Scientist: How does a nanobody grip a surface that mixes acidic helices, a partly hydrophobic loop and exposed backbone? That is the problem posed by this site on pyridoxamine 5'-phosphate oxidase from Streptomyces.

The target sequence is: MRPERFQDWLIDTVKNTPGVSRVQSCAEAGEAKVPFGVVLTRGDREERWQITHQLADGEKHEHQEQPVSDTPFSAPAPGPDDAADVWLAGAIGAAECPEIARVERWATRPEGSSQTGLTVFHHNNSRNFVRPL

The starting nanobody, numbered sequentially rather than by an antibody scheme, is: QVQLQESGGGLVQAGGSLRLSCAASGSISYIVIMGWYRQAPGKEREFVATITSSGTTYYADSVKGRFTISRDNAKNTVYLQMNSLKPEDTAVYYCAVHQVSPTVPGDYDSYWGQGTQVTVSS

Modelled complex:
């Protein structure tokens, strides 16, 4: 999914996940340095996520998007006490989007990570990176 | 680098219309999004509208139905048609351009115009 379409899909997905009181794009929330992203409120938490994108090998930005649908990444719905990255990965997996093949939480990497972000792998071999702000 | 040239600001009476333009030039890679932000005296800069390279548009609630954003990809130019202007729309309007970073994979470079004053008298 190209980042503008992934952002809109993610806003809808988060909006339909239990415990969310507000979600908007980062632009609408006043994050003027971030072209794509989401700001959500769940319980007493506000969580801000930047979205960046990597094209599939051989894909060019000026080409029309070529989506591929296959077996969706699936996960149980997230709980209210889940950490931000666990919660978001659970919300994505519970939606069972046919264009999403896998979600990697950076916290699960053997070398660890300085950030608790996600890589969302699409079946068309593109990916979105979801970074905490 | 990228240079932004804004035009179309000015003084207008309430209920009037203005059209802003912003042209990007220089070292352009791939512009993913163009938009307009505004800042009134004593306030933080706020979102007005953005448009993606595919033509998807986003608006602040305060301007929906009155403002229309458009872009000409061949000219790297974004426009803001502002109708039914209110005194509350008085601000400096800034053009913003975000492009794919040519040097940092998975990142964006952001550029801002110098701003154009819009003044709506009652």
């Amino acid at each position: 999914m190209r980042p503008e379409r992934f952002q809109d899909w993610l806003i809808d997905t988060v909006k339909n996940t239990p415990g969310v009181s507000r979600v908007q794009s980062c632009a609408e929330a006043g994050e003027a340095k971030v072209p794509f992203g989401v700001v959500l409120t769940r319980g007493d938490r506000e969580e801000r996520w930047q979205i960046t994108h990597q094209l599939a090998d051989g894909e060019k930005h000026e080409h029309q998007e070529q989506p591929v649908s296959d077996t969706p990444f699936s996960a149980p719905a997230p709980g209210p006490d889940d950490a931000a990255d666990v919660w978001l990965a659970g919300a994505i997996g519970a939606a069972e989007c046919p264009e999403i093949a896998r979600v990697e939480r950076w916290a699960t990497r053997p070398e660890g990570s300085s950030q608790t972000g996600l890589t969302v792998f699409h079946h068309n071999n593109s990916r979105n990176f979801v970074r905490p702000l | 680098q990228v240079q932004l040239q804004e035009s179309g600001g000015g003084l207008v009476q309430a209920g009037g219309s203005l059209r802003l333009s912003c042209a990007a030039s220089g070292s352009i890679s791939y512009i993913v999004i163009m938009g307009w932000y505004r800042q009134a005296p004593g306030k933080e800069r706020e979102f007005v509208a953005t448009i993606t390279s595919s033509g998807t548009t986003y608006y602040a609630d305060s301007v929906k139905g009155r403002f229309t954003i458009s872009r000409d990809n061949a000219k790297n130019t974004v426009y803001l048609q502002m109708n039914s202007l209110k005194p509350e729309d008085t601000a400096v309007y800034y053009c913003a351009v975000h492009q794919v970073s040519p040097t940092v994979p998975g990142d964006y470079d952001s550029y801002w115009g110098q701003g154009t004053q819009v003044t709506v008298s009652s």

Colleague: The structures and binding effects here are all predictions, so experiments might tell a different story. Each variant is compared with the template, the best design up to that point.

Scientist: Take G106→P with Y108→H, both in the binder's CDR3. G106 makes a backbone hydrogen bond to target T52, while Y108 rests against target P35, F36 and T52.

Colleague: That variant ranks far worse, with no reliable binding mode. Proline lacks a backbone NH and restricts the loop, and histidine covers less surface than tyrosine. Either could be responsible.

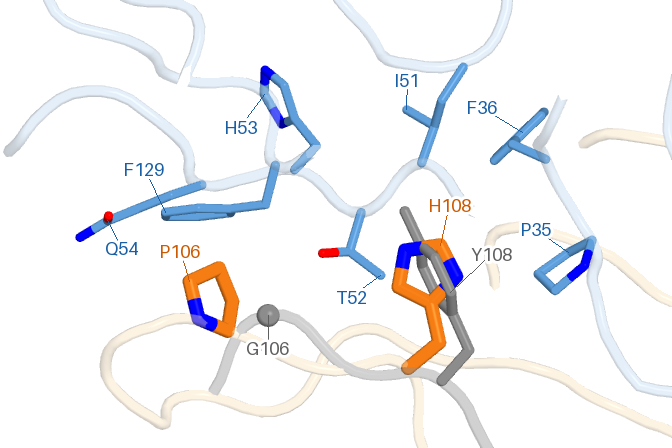
G106→P and Y108→H near target P35, F36 and T52, with old side chains gray, new ones orange and target residues blue. Each close-up shows one of several predicted models, with close polar atoms joined by dashes; a bond that most other predictions lack is treated as absent in the text.

Scientist: What about H98→I? This CDR3 histidine lies against target K33 and P35.

Colleague: It ranks worse, and its placement becomes uncertain. A branched aliphatic chain may be a poor substitute for a flat, polar ring beside this loop.

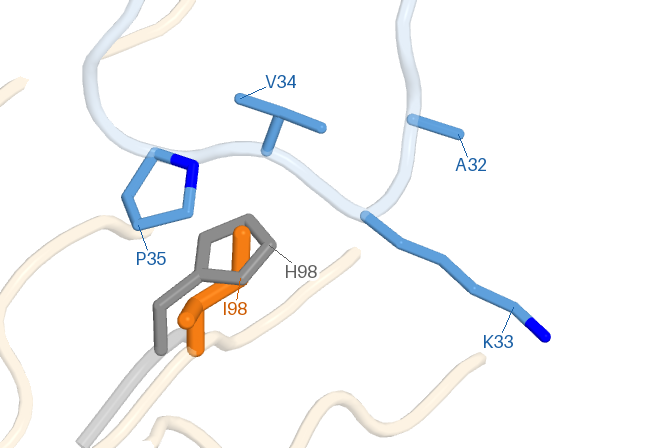
H98→I beside target A32, K33, V34 and P35.

Scientist: Suppose Y58→N comes with Y108→A. Y58, in CDR2, touches and hydrogen-bonds to target D8; Y108 covers target P35, F36 and T52.

Colleague: The pair ranks far worse and has no dependable pose. Both replacements remove a large ring, probably costing buried surface, but their shares can't be separated.

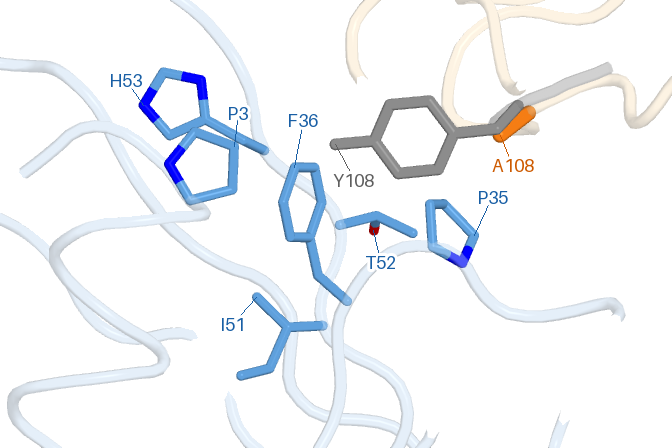
Y108→A near target P35, F36 and T52, with the variant laid onto the earlier design's pose.

Scientist: And Y58→R alone, changing that partner of target D8?

Colleague: The ranking is about the same, so tyrosine stays. Arginine forms salt bridges with target D8 and E28, which may merely offset the lost ring contact and the cost of stripping water from charges.

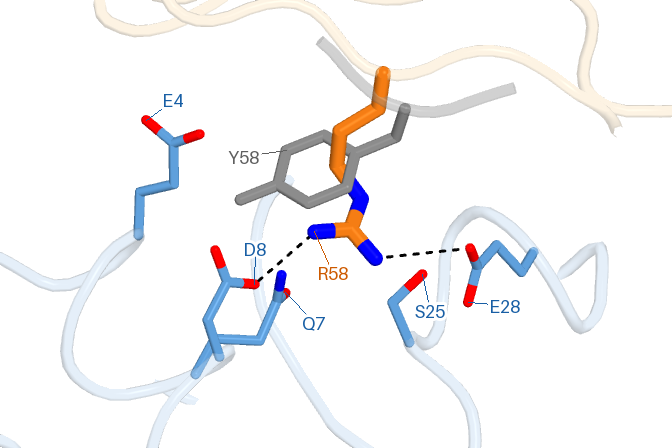
Y58→R near target D8 and E28.

Scientist: Consider Y30→F with S110→R. Y30, in CDR1, lies against target H61 and E62 and hydrogen-bonds to the H61 backbone. S110, in CDR3, only grazes target K33.

Colleague: This ranks better and becomes the template. F30 loses the hydrogen bond but keeps both neighbours. R110 reaches target A32 and K33, hydrogen-bonding to the A32 backbone. That added reach could explain the gain, though neither replacement is tested alone.

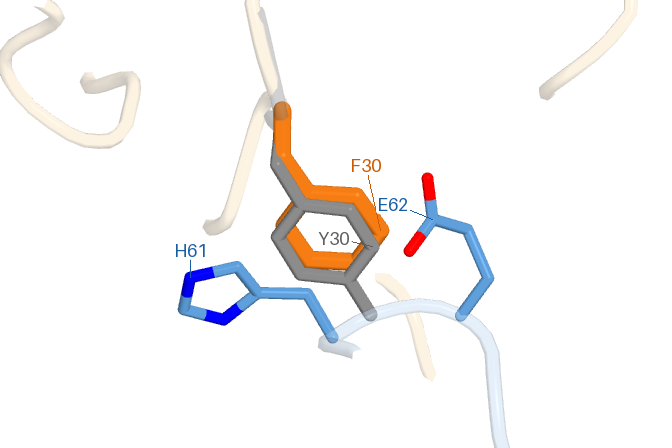
Y30→F beside target H61 and E62.

Scientist: How does H98→K fare? In this template the histidine contacts target V34 and P35.

Colleague: Far worse in rank, with no clear docking position. A flexible, charged chain probably suits those nonpolar neighbours poorly, and target K33 nearby may repel it.

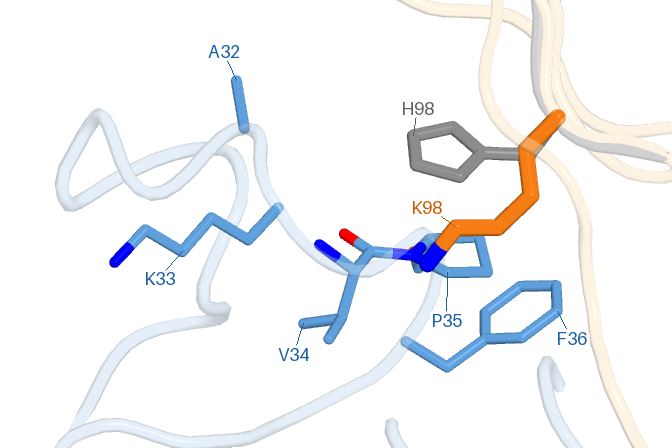
H98→K near target K33, V34 and P35, with the variant laid onto the earlier design's pose.

Scientist: In CDR2, S54 hydrogen-bonds to target E4. What does S54→D do?

Colleague: It ranks worse. Aspartate puts a negative charge close to E4, and the binder's T52 and T56 also lose their hydrogen bonds to that glutamate. Repulsion likely unsettles the whole cluster.

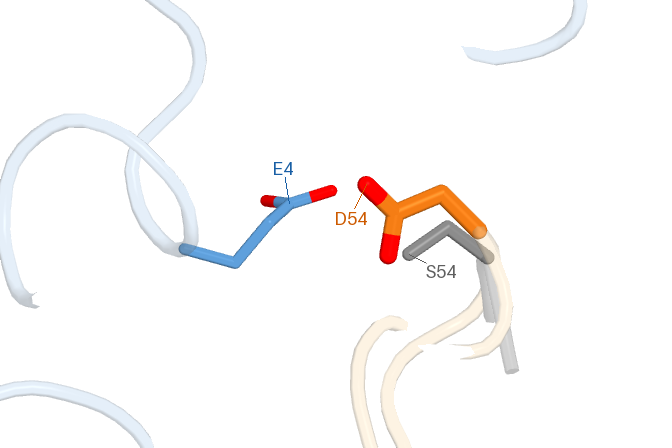
S54→D next to target E4.

Scientist: Then G106→D, where the glycine's backbone bonds to target T52?

Colleague: The variant ranks better, and D106 is carried forward. The backbone bond survives, and the side chain now meets target Q54 and F129. It seems to fill space that glycine leaves empty.

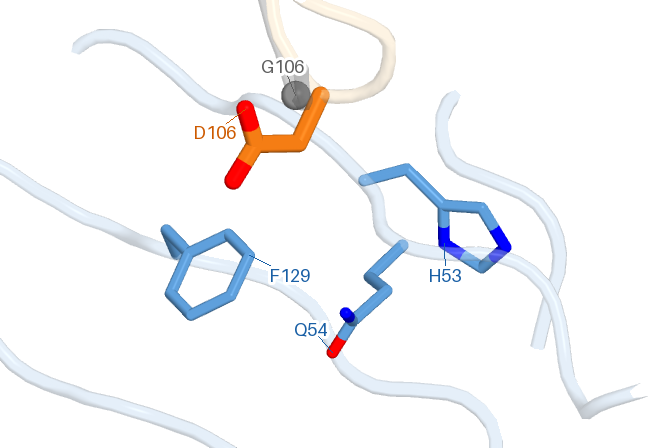
G106→D beside target H53, Q54 and F129.

Scientist: What if D106→E lengthens that side chain, which sits against target Q54 and F129?

Colleague: Glutamate ranks worse, so aspartate stays. The same contacts remain, including the backbone bond to target T52, so they don't explain the drop. The extra flexibility may carry a cost.

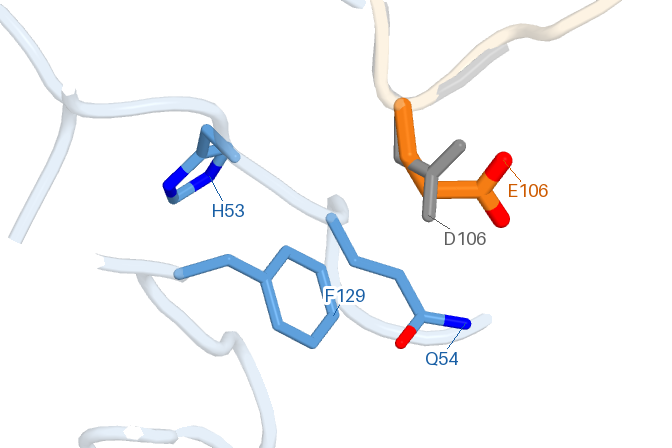
D106→E beside target H53, Q54 and F129.

Scientist: Take H98→L with Y108→L. H98 now hydrogen-bonds to the backbone of target A32 and K33 and touches V34 and P35. Y108 still covers target P35, F36 and T52.

Colleague: Together they rank far worse, and the binder can't be placed with confidence. Leucine offers neither a flat face nor a side-chain hydrogen bond, so hydrophobicity alone seems insufficient in at least one of these positions.

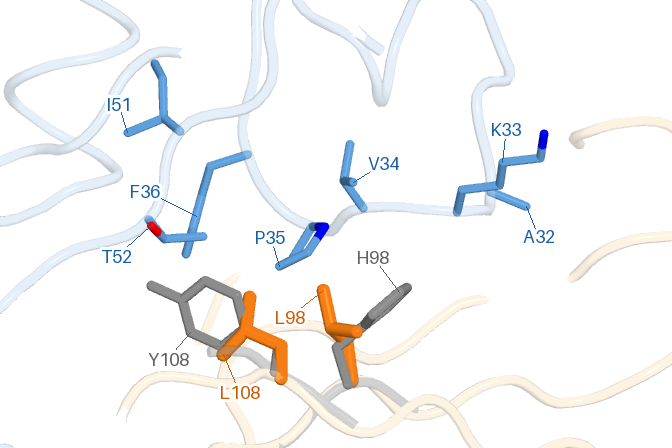
H98→L and Y108→L near target A32 to F36 and T52, with the variant laid onto the earlier design's pose.

Scientist: And T50→V with H98→Y? T50, in CDR2, just brushes target A27, while H98 has those same loop contacts.

Colleague: The combination ranks better and is the new template. V50 still only brushes A27. Y98 hydrogen-bonds to the target's A32 backbone and lies along A32, V34 and P35. Elsewhere, binder I33 gains contact with target F36, and D106 a hydrogen bond to target Q54. A larger polar ring plausibly fits the loop better, though this variant alone can't assign credit.

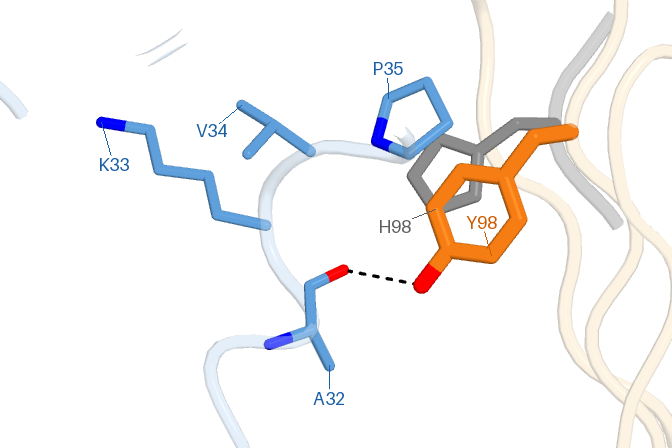
H98→Y beside target A32, K33, V34 and P35.

Scientist: F30 rests against target H61 and E62. What happens with F30→R?

Colleague: It ranks far worse. Arginine keeps contact with H61 but loses E62, despite their opposite charges. Binder V32 also loses target P35, Y98 its close fit against target A32, and D106 its bond to target Q54. The ring may help seat the whole binder.

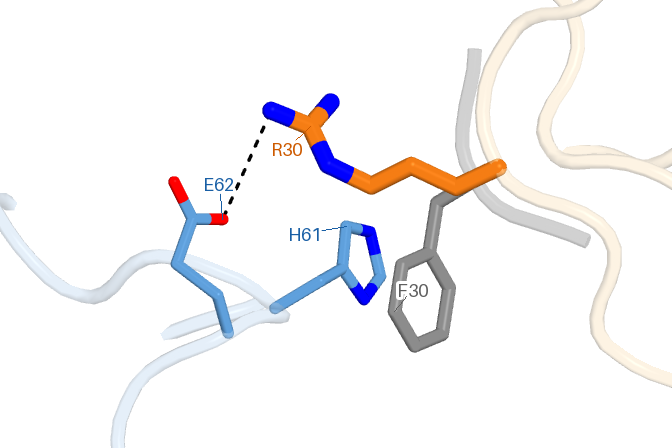
F30→R beside target H61 and E62.

Scientist: How about I33→Y with T52→D? Binder I33, in CDR1, contacts target P35 and F36. Binder T52, in CDR2, touches and hydrogen-bonds to target E4.

Colleague: Here the ranking is far worse, and no trustworthy pose emerges. Tyrosine may be too bulky, and aspartate may repel E4, as it appears to at binder position 54. Either would be enough in principle.

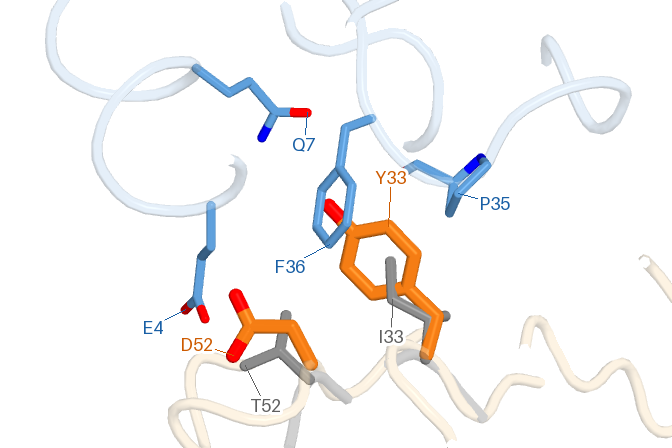
I33→Y and T52→D near target E4, P35 and F36, with the variant laid onto the earlier design's pose.

Scientist: Consider Y108→R with R110→L. Y108 covers target P35, F36 and T52, and R110 touches target A32 and bonds to its backbone.

Colleague: That pair ranks far worse, leaving the binding mode unresolved. It puts a charge at a largely nonpolar patch and removes a hydrogen-bond donor, and both may matter.

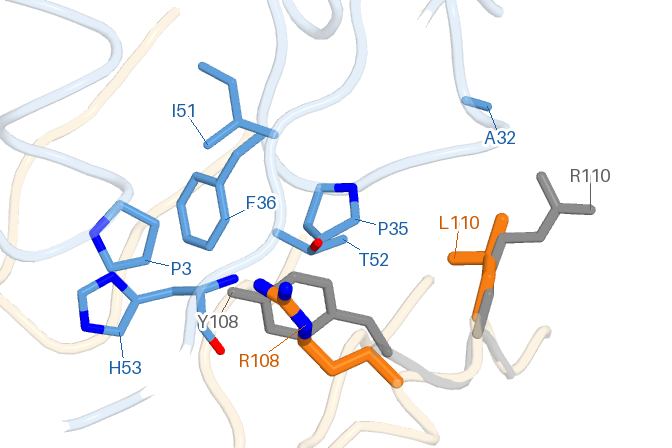
Y108→R and R110→L near target A32, P35, F36 and T52, with the variant laid onto the earlier design's pose.

Scientist: What about V50→T, reversing the replacement that skims target A27?

Colleague: It ranks about level, and valine stays. Threonine skims A27 too; binder Y58 gains contact with target D8, while binder T56 loses its bond to target E4. Since position 50 matters so little here, Y98 probably accounts for the earlier joint gain.

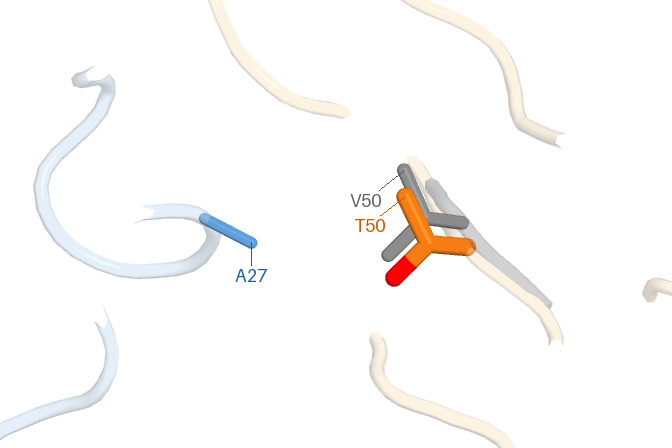
V50→T near target A27.

Scientist: And I33→V, at the binder residue touching target P35 and F36?

Colleague: Valine ranks better and joins the template. It touches the same residues, so the contacts give no explanation. A slightly smaller side chain may let the surfaces settle more comfortably.

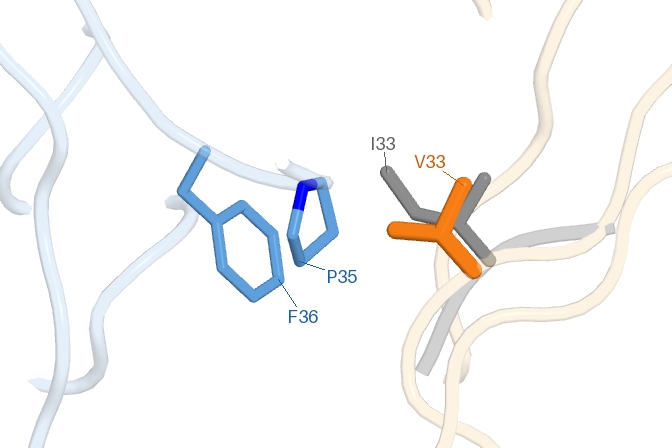
I33→V beside target P35 and F36.

Scientist: Y58 now hydrogen-bonds to target Q7 and D8 and leans on E28. What does Y58→H do?

Colleague: The rank hardly moves, so tyrosine is kept. Histidine touches and hydrogen-bonds to E28 instead, and binder V50 closes in on target A27. Like the arginine variant, this suggests that the patch offers interchangeable polar partners.

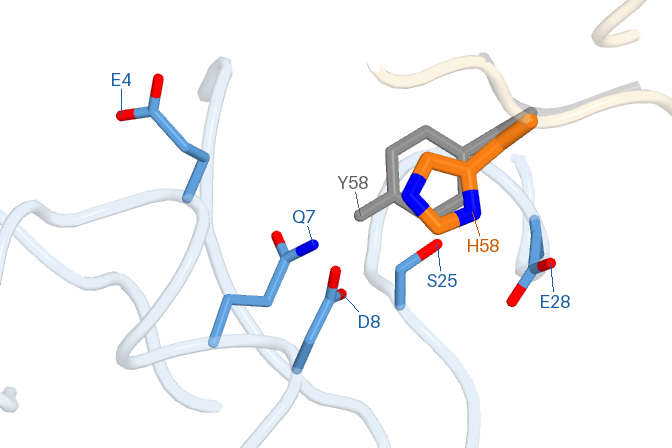
Y58→H near target Q7, D8 and E28.

Scientist: Which design comes out best overall?

Colleague: The one carrying Y30→F, I33→V, T50→V, H98→Y, G106→D and S110→R. It ranks far better than the start, and its predicted interface is confident.

Its sequence is: QVQLQESGGGLVQAGGSLRLSCAASGSISFIVVMGWYRQAPGKEREFVAVITSSGTTYYADSVKGRFTISRDNAKNTVYLQMNSLKPEDTAVYYCAVYQVSPTVPDDYDRYWGQGTQVTVSS

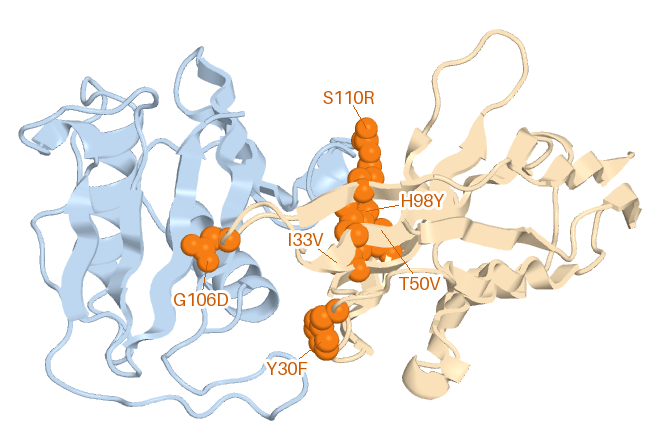
The final complex, with the target pale blue, the binder pale orange and side chains that differ from the start as orange spheres.

Scientist: So what does this target want from a binder?

Colleague: The predictions favor close coverage of the target's A32 to F36 loop, with small hydrophobic residues at binder positions 32 and 33 and a polar aromatic ring at 98, preferably tyrosine. Y108 looks worth keeping, since every variant replacing it ranks far worse, though each carries another replacement too. R110 bonds to the loop's backbone. Framework Y37 and W112 also meet target A32, and F47 meets target A27 and E28, although those three are untested.

Around that core, the predictions favor an aromatic ring at binder position 30 against target H61 and E62, a short aspartate at 106 beside target Q54 and F129, and neutral hydroxyl side chains at 52 and 54 facing target E4. Position 58 accepts tyrosine, arginine or histidine, and position 50 valine or threonine. They disfavor negative charge beside target E4, lysine or aliphatic chains at binder position 98, arginine at 30 and the longer glutamate at 106.